The target was the GIY-YIG domain of UvrC (UvrABC system protein C), a nucleotide excision repair nuclease, from Chlamydia trachomatis serovar A. The site spanned a strand around a pair of aspartates and the helices on either side.

Target sequence: SSPGVYLMKDSQGTVLYVGKAKNLRNRLSSYLQKKGDSRKRIPFLMKKTTDIDTIVVSNETEAILLENNLIKKYQPRYNV

Starting antibody Fv: VH: QVQLQQSDAELVKPGASVKISCKASGYDITKSIMHWVKQKPEQGLEWIGYIYPIVDLIKYNEKFKGKATLTADKSSSTAYMQLNSLTSEDSAVYFCKMSIKGYWGQGTTLTVSS VL: DIVMTQSQKFMSTSLGNRVSVTCKASQNVFSNVAWFQQKPGQSPKTLIYSATYRASGVPDRFTGSGSGTDFTLTINNVQSEDLAEYFCQQKGLEPLTFGGGTKLEIK

Here is the predicted structure of the unmutated complex.
């Protein structure tokens, strides 16, 4: 599919996590369906996330570059 | 408190251009994706595109390519949408919308009258 | 483009009732659907994102359900302030597209 980048944000608009996906539609559904997952990092992120933004790109290379740029600019708490 | 304040209603003639502004208070709009949406009277909503200034990204619905031009001014925390070559089909209410939390501007009514 | 169809343009109900607004996507959008409320003369307000999650400040009597192509916004215990038009939107594939809206009235 639809390669792209997603940004998980809290109620104040703070970017908590930036990720990329080959299929944005599947990735968003997967994350939200796993809300309450027992893994500590995933549950904390899901508990804080109140909105998710997506950016569709033309190919996976663009997704990698955009993801890296956004991580540099936002320094999200939940990205390594 | 984020608020999005749009410019006043416009009455213009066919063929003209108009530039609608959307000024954010309480937030730096250059750090958010700003969407633009068209709503014709008694009809639904239509997505025009978005601008994401922090990464210099602009996307348009193909239907609006050439019709709409999106820009942003960091110093005034203001997003702009210019609509060109106006026709009666462009008469509508136009909204700016931040992607975060669904904050919407109050809308700008554009009337294109011959 | 993905067409979002809200088959009922008008719905009528009484205070305290339960109503369901439906929305059908022309192709699979997974759970990438949002619901908006628009009262007369006002801008839209986000109610539900990602099909089932309430936006901040939205009363719990609003619930979203569905995935794939069929989506529902359910309003329990309808209040007078719920008199509005309700729109669905898919956000998974560009261009982003909206349903045609469903106007809710109280008899």
């Amino acid at each position: 599919s639809s390669p792209g980048v997603y940004l998980m944000k809290d109620s104040q608009g703070t970017v908590l996590y930036v990720g990329k996906a080959k299929n944005l539609r599947n990735r968003l559904s997967s994350y939200l369906q796993k809300k309450g997952d027992s893994r500590k990092r995933i549950p904390f992120l899901m508990k804080k996330t109140t909105d998710i933004d997506t950016i569709v790109v033309s190919n996976e290379t663009e997704a990698i570059l955009l993801e890296n740029n956004l991580i540099k600019k936002y320094q999200p708490r939940y990205n390594v | 408190q984020v608020q999005l304040q749009q410019s006043d209603a416009e009455l213009v003639k066919p063929g003209a251009s108009v530039k609608i502004s959307c000024k954010a208070s309480g937030y730096d709009i250059t750090k958010s994706i700003m969407h633009w949406v068209k709503q014709k009277p008694e009809q639904g909503l239509e997505w025009i595109g978005y601008i994401y200034p922090i990464v210099d990204l602009i996307k348009y619905n193909e239907k609006f390519k050439g019709k709409a031009t999106l820009t942003a001014d960091k110093s005034s925390s203001t997003a702009y949408m210019q609509l060109n070559s106006l026709t009666s089909e462009d008469s509508a209410v136009y909204f700016c919308k931040m992607s975060i939390k669904g904050y919407w501007g109050q809308g700008t009514t554009l009337t294109v009258s011959s | 483009d993905i067409v979002m169809t809200q088959s009922q343009k008008f719905m009528s109900t009484s205070l305290g009732n339960r109503v369901s607004v439906t929305c059908k996507a022309s192709q699979n959008v997974f759970s990438n659907v949002a619901w908006f409320q628009q009262k007369p003369g006002q801008s839209p307000k986000t109610l539900i994102y990602s099909a089932t999650y309430r936006a901040s400040g939205v009363p719990d009597r609003f619930t979203g359900s569905g995935s794939g192509t069929d989506f529902t916004l359910t309003i329990n215990n309808v209040q007078s302030e719920d008199l509005a038009e309700y729109f669905c939107q898919q956000k998974g594939l560009e261009p982003l597209t909206f349903g045609g809206g469903t106007k809710l009235e109280i008899k």

Numbering is sequential along each chain, not a standard antibody scheme. Every structure and outcome here came from computation, with nothing measured at the bench. Each mutant was compared with the parent sequence, meaning the best design up to that point.

## Mutant 1

After heavy Y50F + light F30H, predicted affinity was level with the parent sequence. Heavy F50 rested against target I55, which the tyrosine had only grazed. Light H30 gave up the phenylalanine's packing against target R25 and N26, so a gain and a loss may have cancelled.

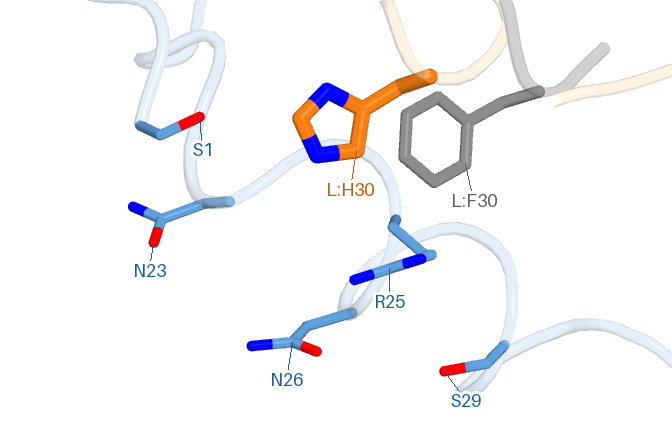
Light F30H near target R25 and N26, with the old side chain gray, the new one orange and the target blue. Dashes in these pictures mark polar contacts in a single prediction; only those that persist from model to model count as bonds in the text.

## Mutant 2

With heavy S99F introduced, predicted affinity fell. This CDR-H3 serine had hydrogen-bonded to target D53, and the mutant could not be placed reliably. A bulky ring with no hydrogen bond donor was probably a poor neighbor for that carboxylate.

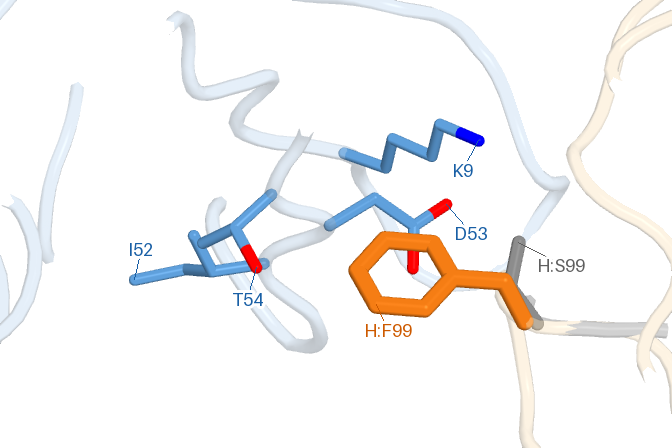
Heavy S99F laid onto the earlier design's pose, near target K9 and D53.

## Mutant 3

Heavy Y52M was a weaker predicted binder than the parent sequence. The CDR-H2 tyrosine had lain against target I55, L70 and Y74 and hydrogen-bonded to Y74. Methionine lacks both ring and hydroxyl, but with no trustworthy model of the mutant, the cause stayed uncertain.

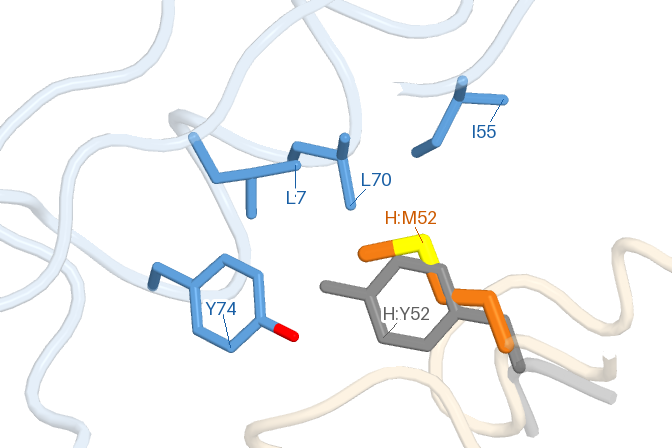
Heavy Y52M among target I55, L70 and Y74.

## Mutant 4

Heavy Y52L + light F30Y appeared neutral in the prediction. Heavy L52 only brushed target I55, L70 and Y74, without the hydrogen bond, while light Y30 kept target R25 but lost N26. The thinner contacts did not explain why leucine was tolerated when methionine was not.

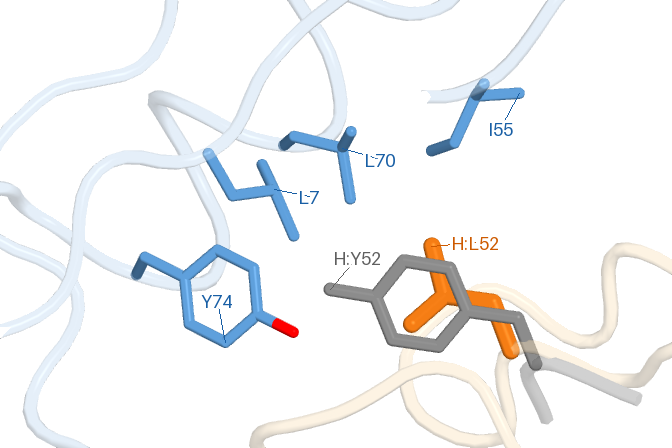
Heavy Y52L among target I55, L70 and Y74.

## Mutant 5

The binder bearing heavy I33M + light F30V was predicted to stick far better than the parent sequence, and replaced it. Heavy M33 kept target I55 but left D53. In CDR-L1, light V30 met target L28, S29 and L32, whereas the phenylalanine had sat against R25 and N26. Light Q27 and N28 now engaged target R25, while heavy S99 and light Y49 lost their hydrogen bonds.

The smaller valine plausibly let the loop settle against the helix's leucines, though neither mutation was tested alone.

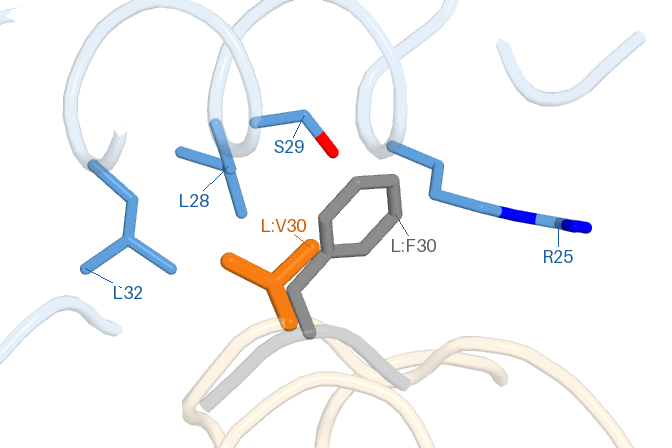
Light F30V near target R25, L28, S29 and L32, with the old binder laid onto the new pose.

## Mutant 6

After heavy Y52L + light K91Y, predicted affinity dropped far below the parent sequence, and no dependable complex emerged. Light K91, in CDR-L3, had formed salt bridges with target D51 and D53. Since heavy Y52L had been tolerated earlier, suspicion fell on light Y91, which both removed the charge and added bulk.

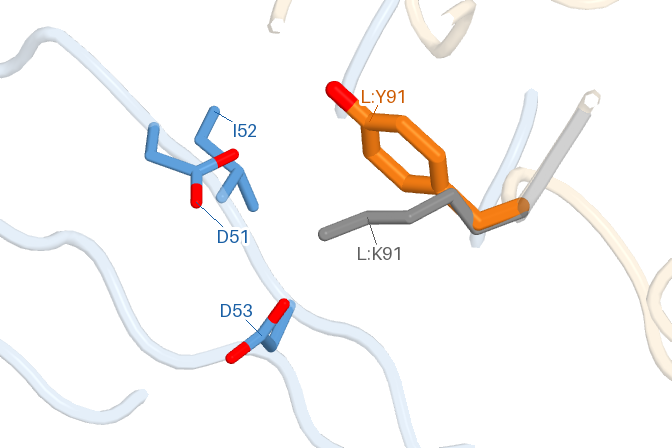
Light K91Y laid onto the earlier design's pose, near target D51, I52 and D53.

## Mutant 7

With light S31I + N32L introduced, predicted affinity rose, and both were carried forward. The polar originals had made only glancing contacts. Light I31 now pressed against target L32 and light L32 against target I52, while light K91 gained a hydrogen bond to the target I52 backbone. Covering a nonpolar patch with nonpolar side chains was the likely benefit.

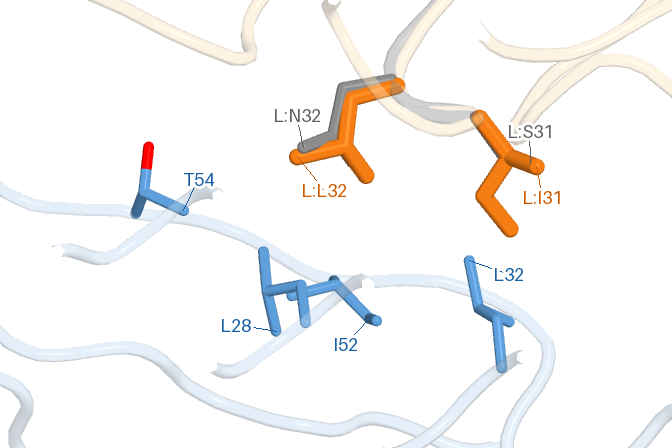
Light S31I + N32L facing target L28, L32 and I52.

## Mutant 8

Light V30I was predicted to be as effective a binder as the parent sequence. Isoleucine kept the valine's contacts with target L28 and L32, but packing against target R25 was lost from both this position and light N28. The extra carbon apparently bought nothing.

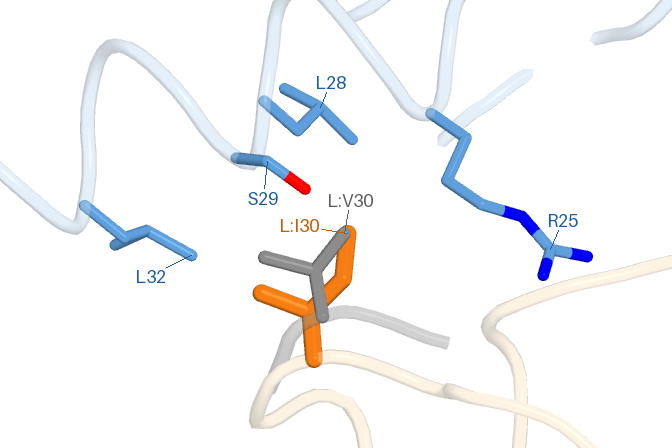
Light V30I beside target R25, L28 and L32.

## Mutant 9

Heavy I54V + light N28G appeared neutral for computed binding. Heavy V54 still reached target K73 and Y74. Light G28 lost the asparagine's packing and backbone hydrogen bond with target R25, suggesting that those contacts were dispensable.

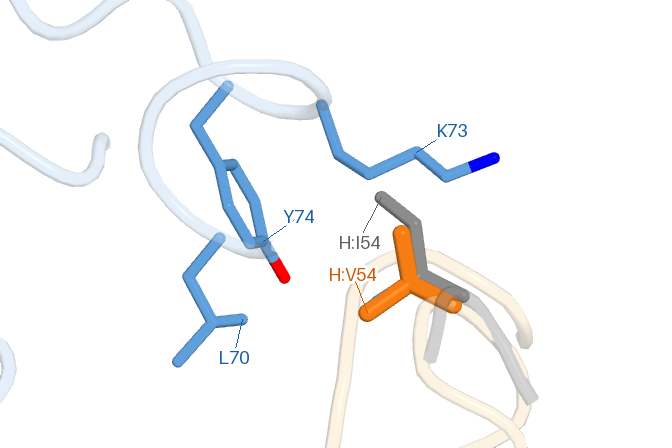
Heavy I54V beside target K73 and Y74.

## Mutant 10

The binder bearing light N28H + K91T was predicted to stick as well as the parent sequence. Light H28 preserved the contacts with target R25. Light T91 lost the salt bridges to target D51 and D53, and the backbone hydrogen bond to target T54 passed to light G92. The charge thus seemed optional, making bulk the likelier problem with tyrosine here.

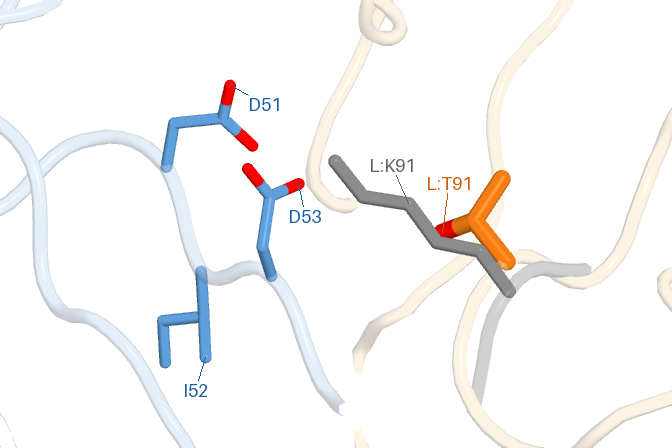
Light K91T near target D51, I52 and D53.

## Mutant 11

After heavy Y50F alone, predicted affinity matched the parent sequence. Phenylalanine again made fuller contact with target I55 than tyrosine had, but neither that contact nor the hydroxyl seemed to matter much.

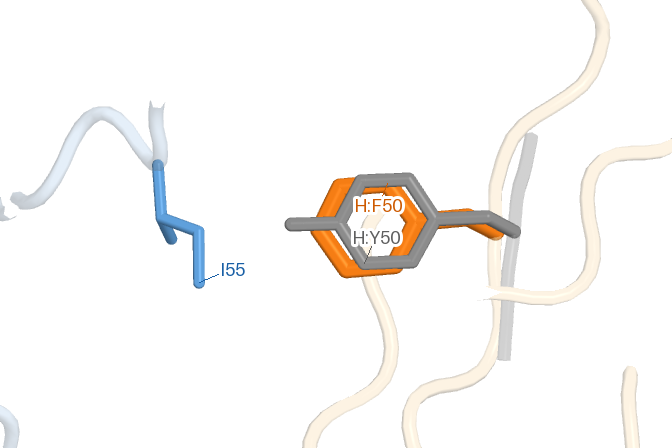
Heavy Y50F beside target I55.

## Mutant 12

With heavy I100D + K101L introduced, predicted affinity held steady. Heavy D100 stayed against target G13 and added a salt bridge to target K9, but also approached the negative charge of target D53. Attraction and repulsion may have offset each other. Heavy L101 touched target Q12, as the lysine had.

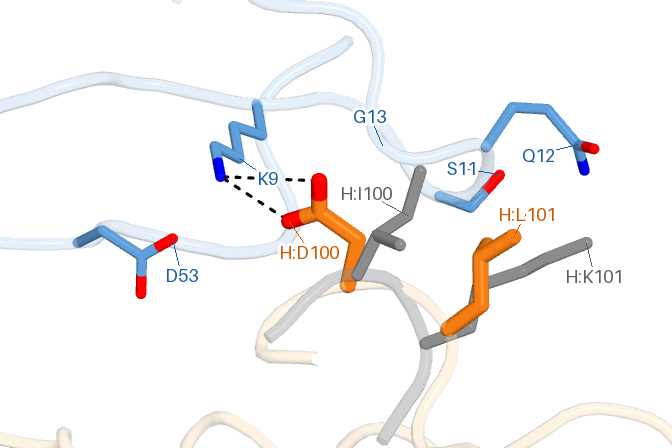
Heavy I100D + K101L near target K9, Q12, G13 and D53.

## Mutant 13

Heavy Y52K + light Y53L was a far weaker predicted binder than the parent sequence. Heavy K52 held on to target Y74 but lost I55 and L70, and heavy K31 lost its backbone hydrogen bond to target Y74. Light L53 kept target T50 but dropped the hydrogen bond to target K35. A charge on the hydrophobic patch was the likelier culprit, though it was not isolated.

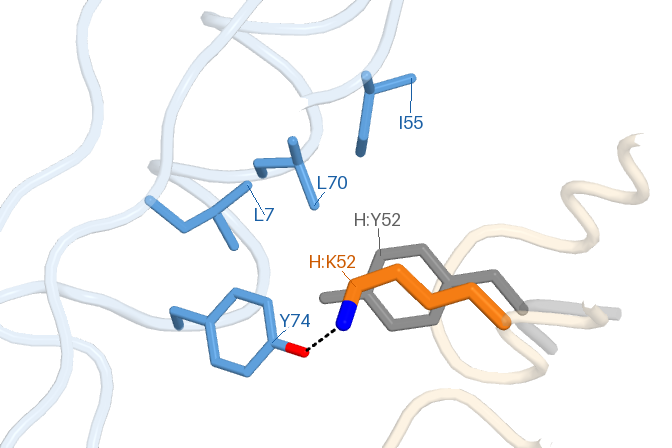
Heavy Y52K among target I55, L70 and Y74.

## Mutant 14

Light G92L appeared to boost computed binding and became the parent sequence. Glycine had only skimmed target T54. Leucine leaned against target R25 and made a backbone hydrogen bond to target T54, while neighboring light L93 reached target L24.

Filling this space in CDR-L3 evidently outweighed the loss of light V30's contact with target L28 and of hydrogen bonds from light S50 and Y53 to target D51 and K35, respectively.

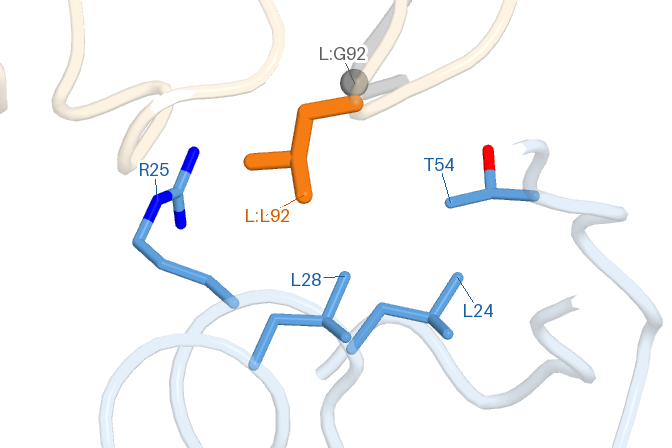
Light G92L among target L24, R25, L28 and T54.

## Mutant 15

The binder bearing light V30L + Y53I was predicted to stick about as well as the parent sequence. Light L30 added contacts with target L28 and S29, but light L32 lost its own with target L28, perhaps an even trade. Light I53 sat against target T50 just as tyrosine had.

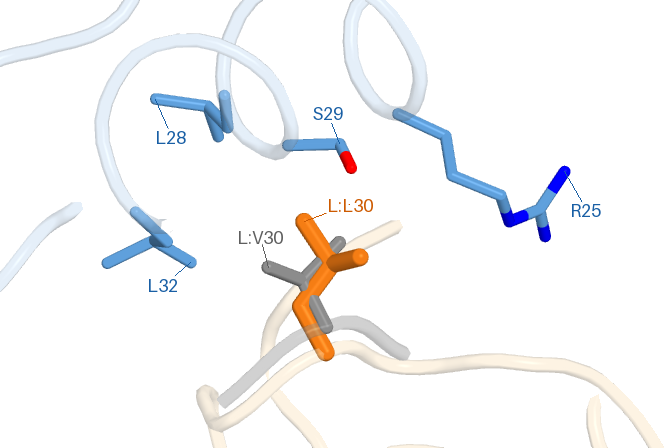
Light V30L beside target R25, L28, S29 and L32.

## Mutant 16

After light Y49W + L92G, predicted affinity fell below the parent sequence. At framework position 49, tryptophan kept target D51 and added packing and a hydrogen bond at the target T50 position. However, light G92 surrendered the contacts with target R25 and T54, and light L93 left target L24. Undoing the earlier gain probably caused the loss.

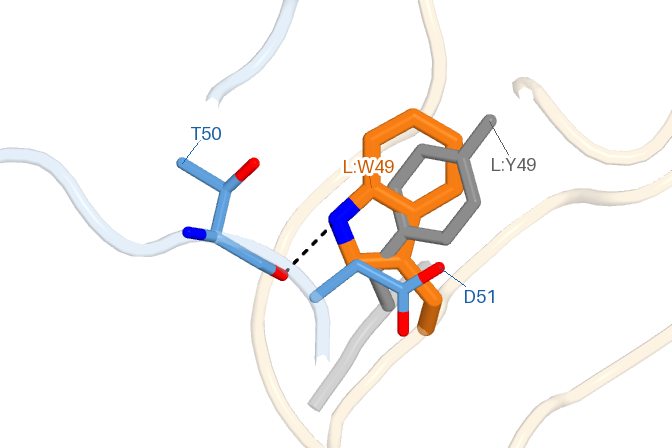
Light Y49W beside target T50 and D51.

## Mutant 17

With heavy Y52L + light I31N introduced, predicted affinity held steady. Heavy L52 again made only faint contact with target I55, L70 and Y74. Light N31 still lay against target L32, and light V30 picked up target L28 and S29. Light position 31 therefore did not seem to require a hydrophobic residue.

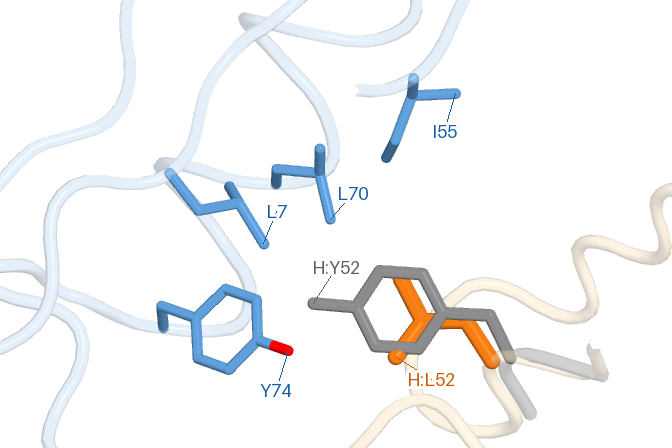
Heavy Y52L near target I55, L70 and Y74.

## Mutant 18

Heavy I54Q + I100L was predicted to bind as effectively as the parent sequence. Heavy Q54 retained target K73 and Y74, and heavy L100 retained target G13. With the same partners reached by different side chains, both positions looked permissive.

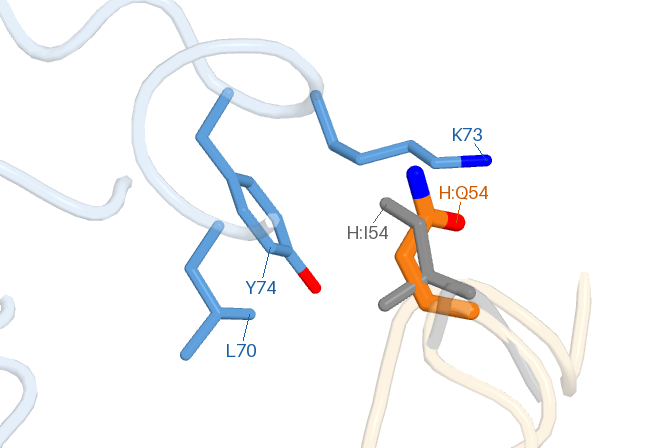
Heavy I54Q beside target K73 and Y74.

## What the predictions favor

The best design was mutant 14, carrying heavy I33M + light F30V + S31I + N32L + G92L. It had a confidently modelled interface and was predicted to bind far better than the start.

Final sequence: VH: QVQLQQSDAELVKPGASVKISCKASGYDITKSMMHWVKQKPEQGLEWIGYIYPIVDLIKYNEKFKGKATLTADKSSSTAYMQLNSLTSEDSAVYFCKMSIKGYWGQGTTLTVSS VL: DIVMTQSQKFMSTSLGNRVSVTCKASQNVVILVAWFQQKPGQSPKTLIYSATYRASGVPDRFTGSGSGTDFTLTINNVQSEDLAEYFCQQKLLEPLTFGGGTKLEIK

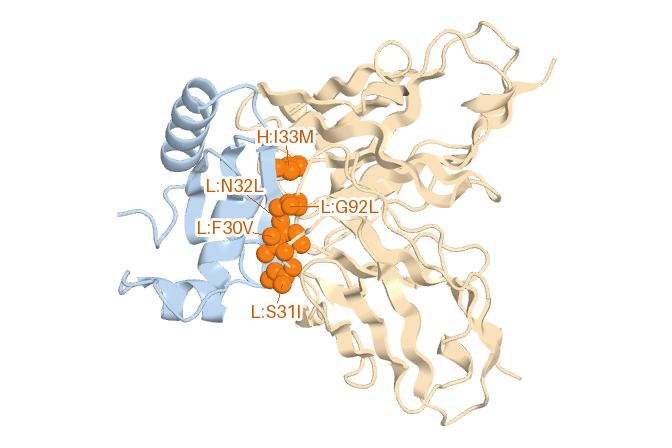
The final complex, with the target pale blue, the binder pale orange and side chains that differ from the start as orange spheres.

The predictions favored aliphatic light-chain residues against target L24, R25, L28, L32 and I52. That meant valine, isoleucine or leucine at light 30, leucine at light 32 (introduced together with the more flexible choice at light 31), and leucine at light 92, the only gain traced to a single mutation.

On the heavy chain, they favored covering target I55, L70 and Y74 with M33 and Y52. Leucine was tolerated at heavy 52, but methionine and, probably, lysine were best avoided. Near target D51 and D53, lysine or threonine suited light 91, whereas mutants with an aromatic ring at light 91 or heavy 99 fared worse. Heavy 50, 54, 100 and 101 and light 28 and 53 accepted substitutions without predicted benefit. Overall, the models favored well-fitted nonpolar packing more consistently than added hydrogen bonds or salt bridges.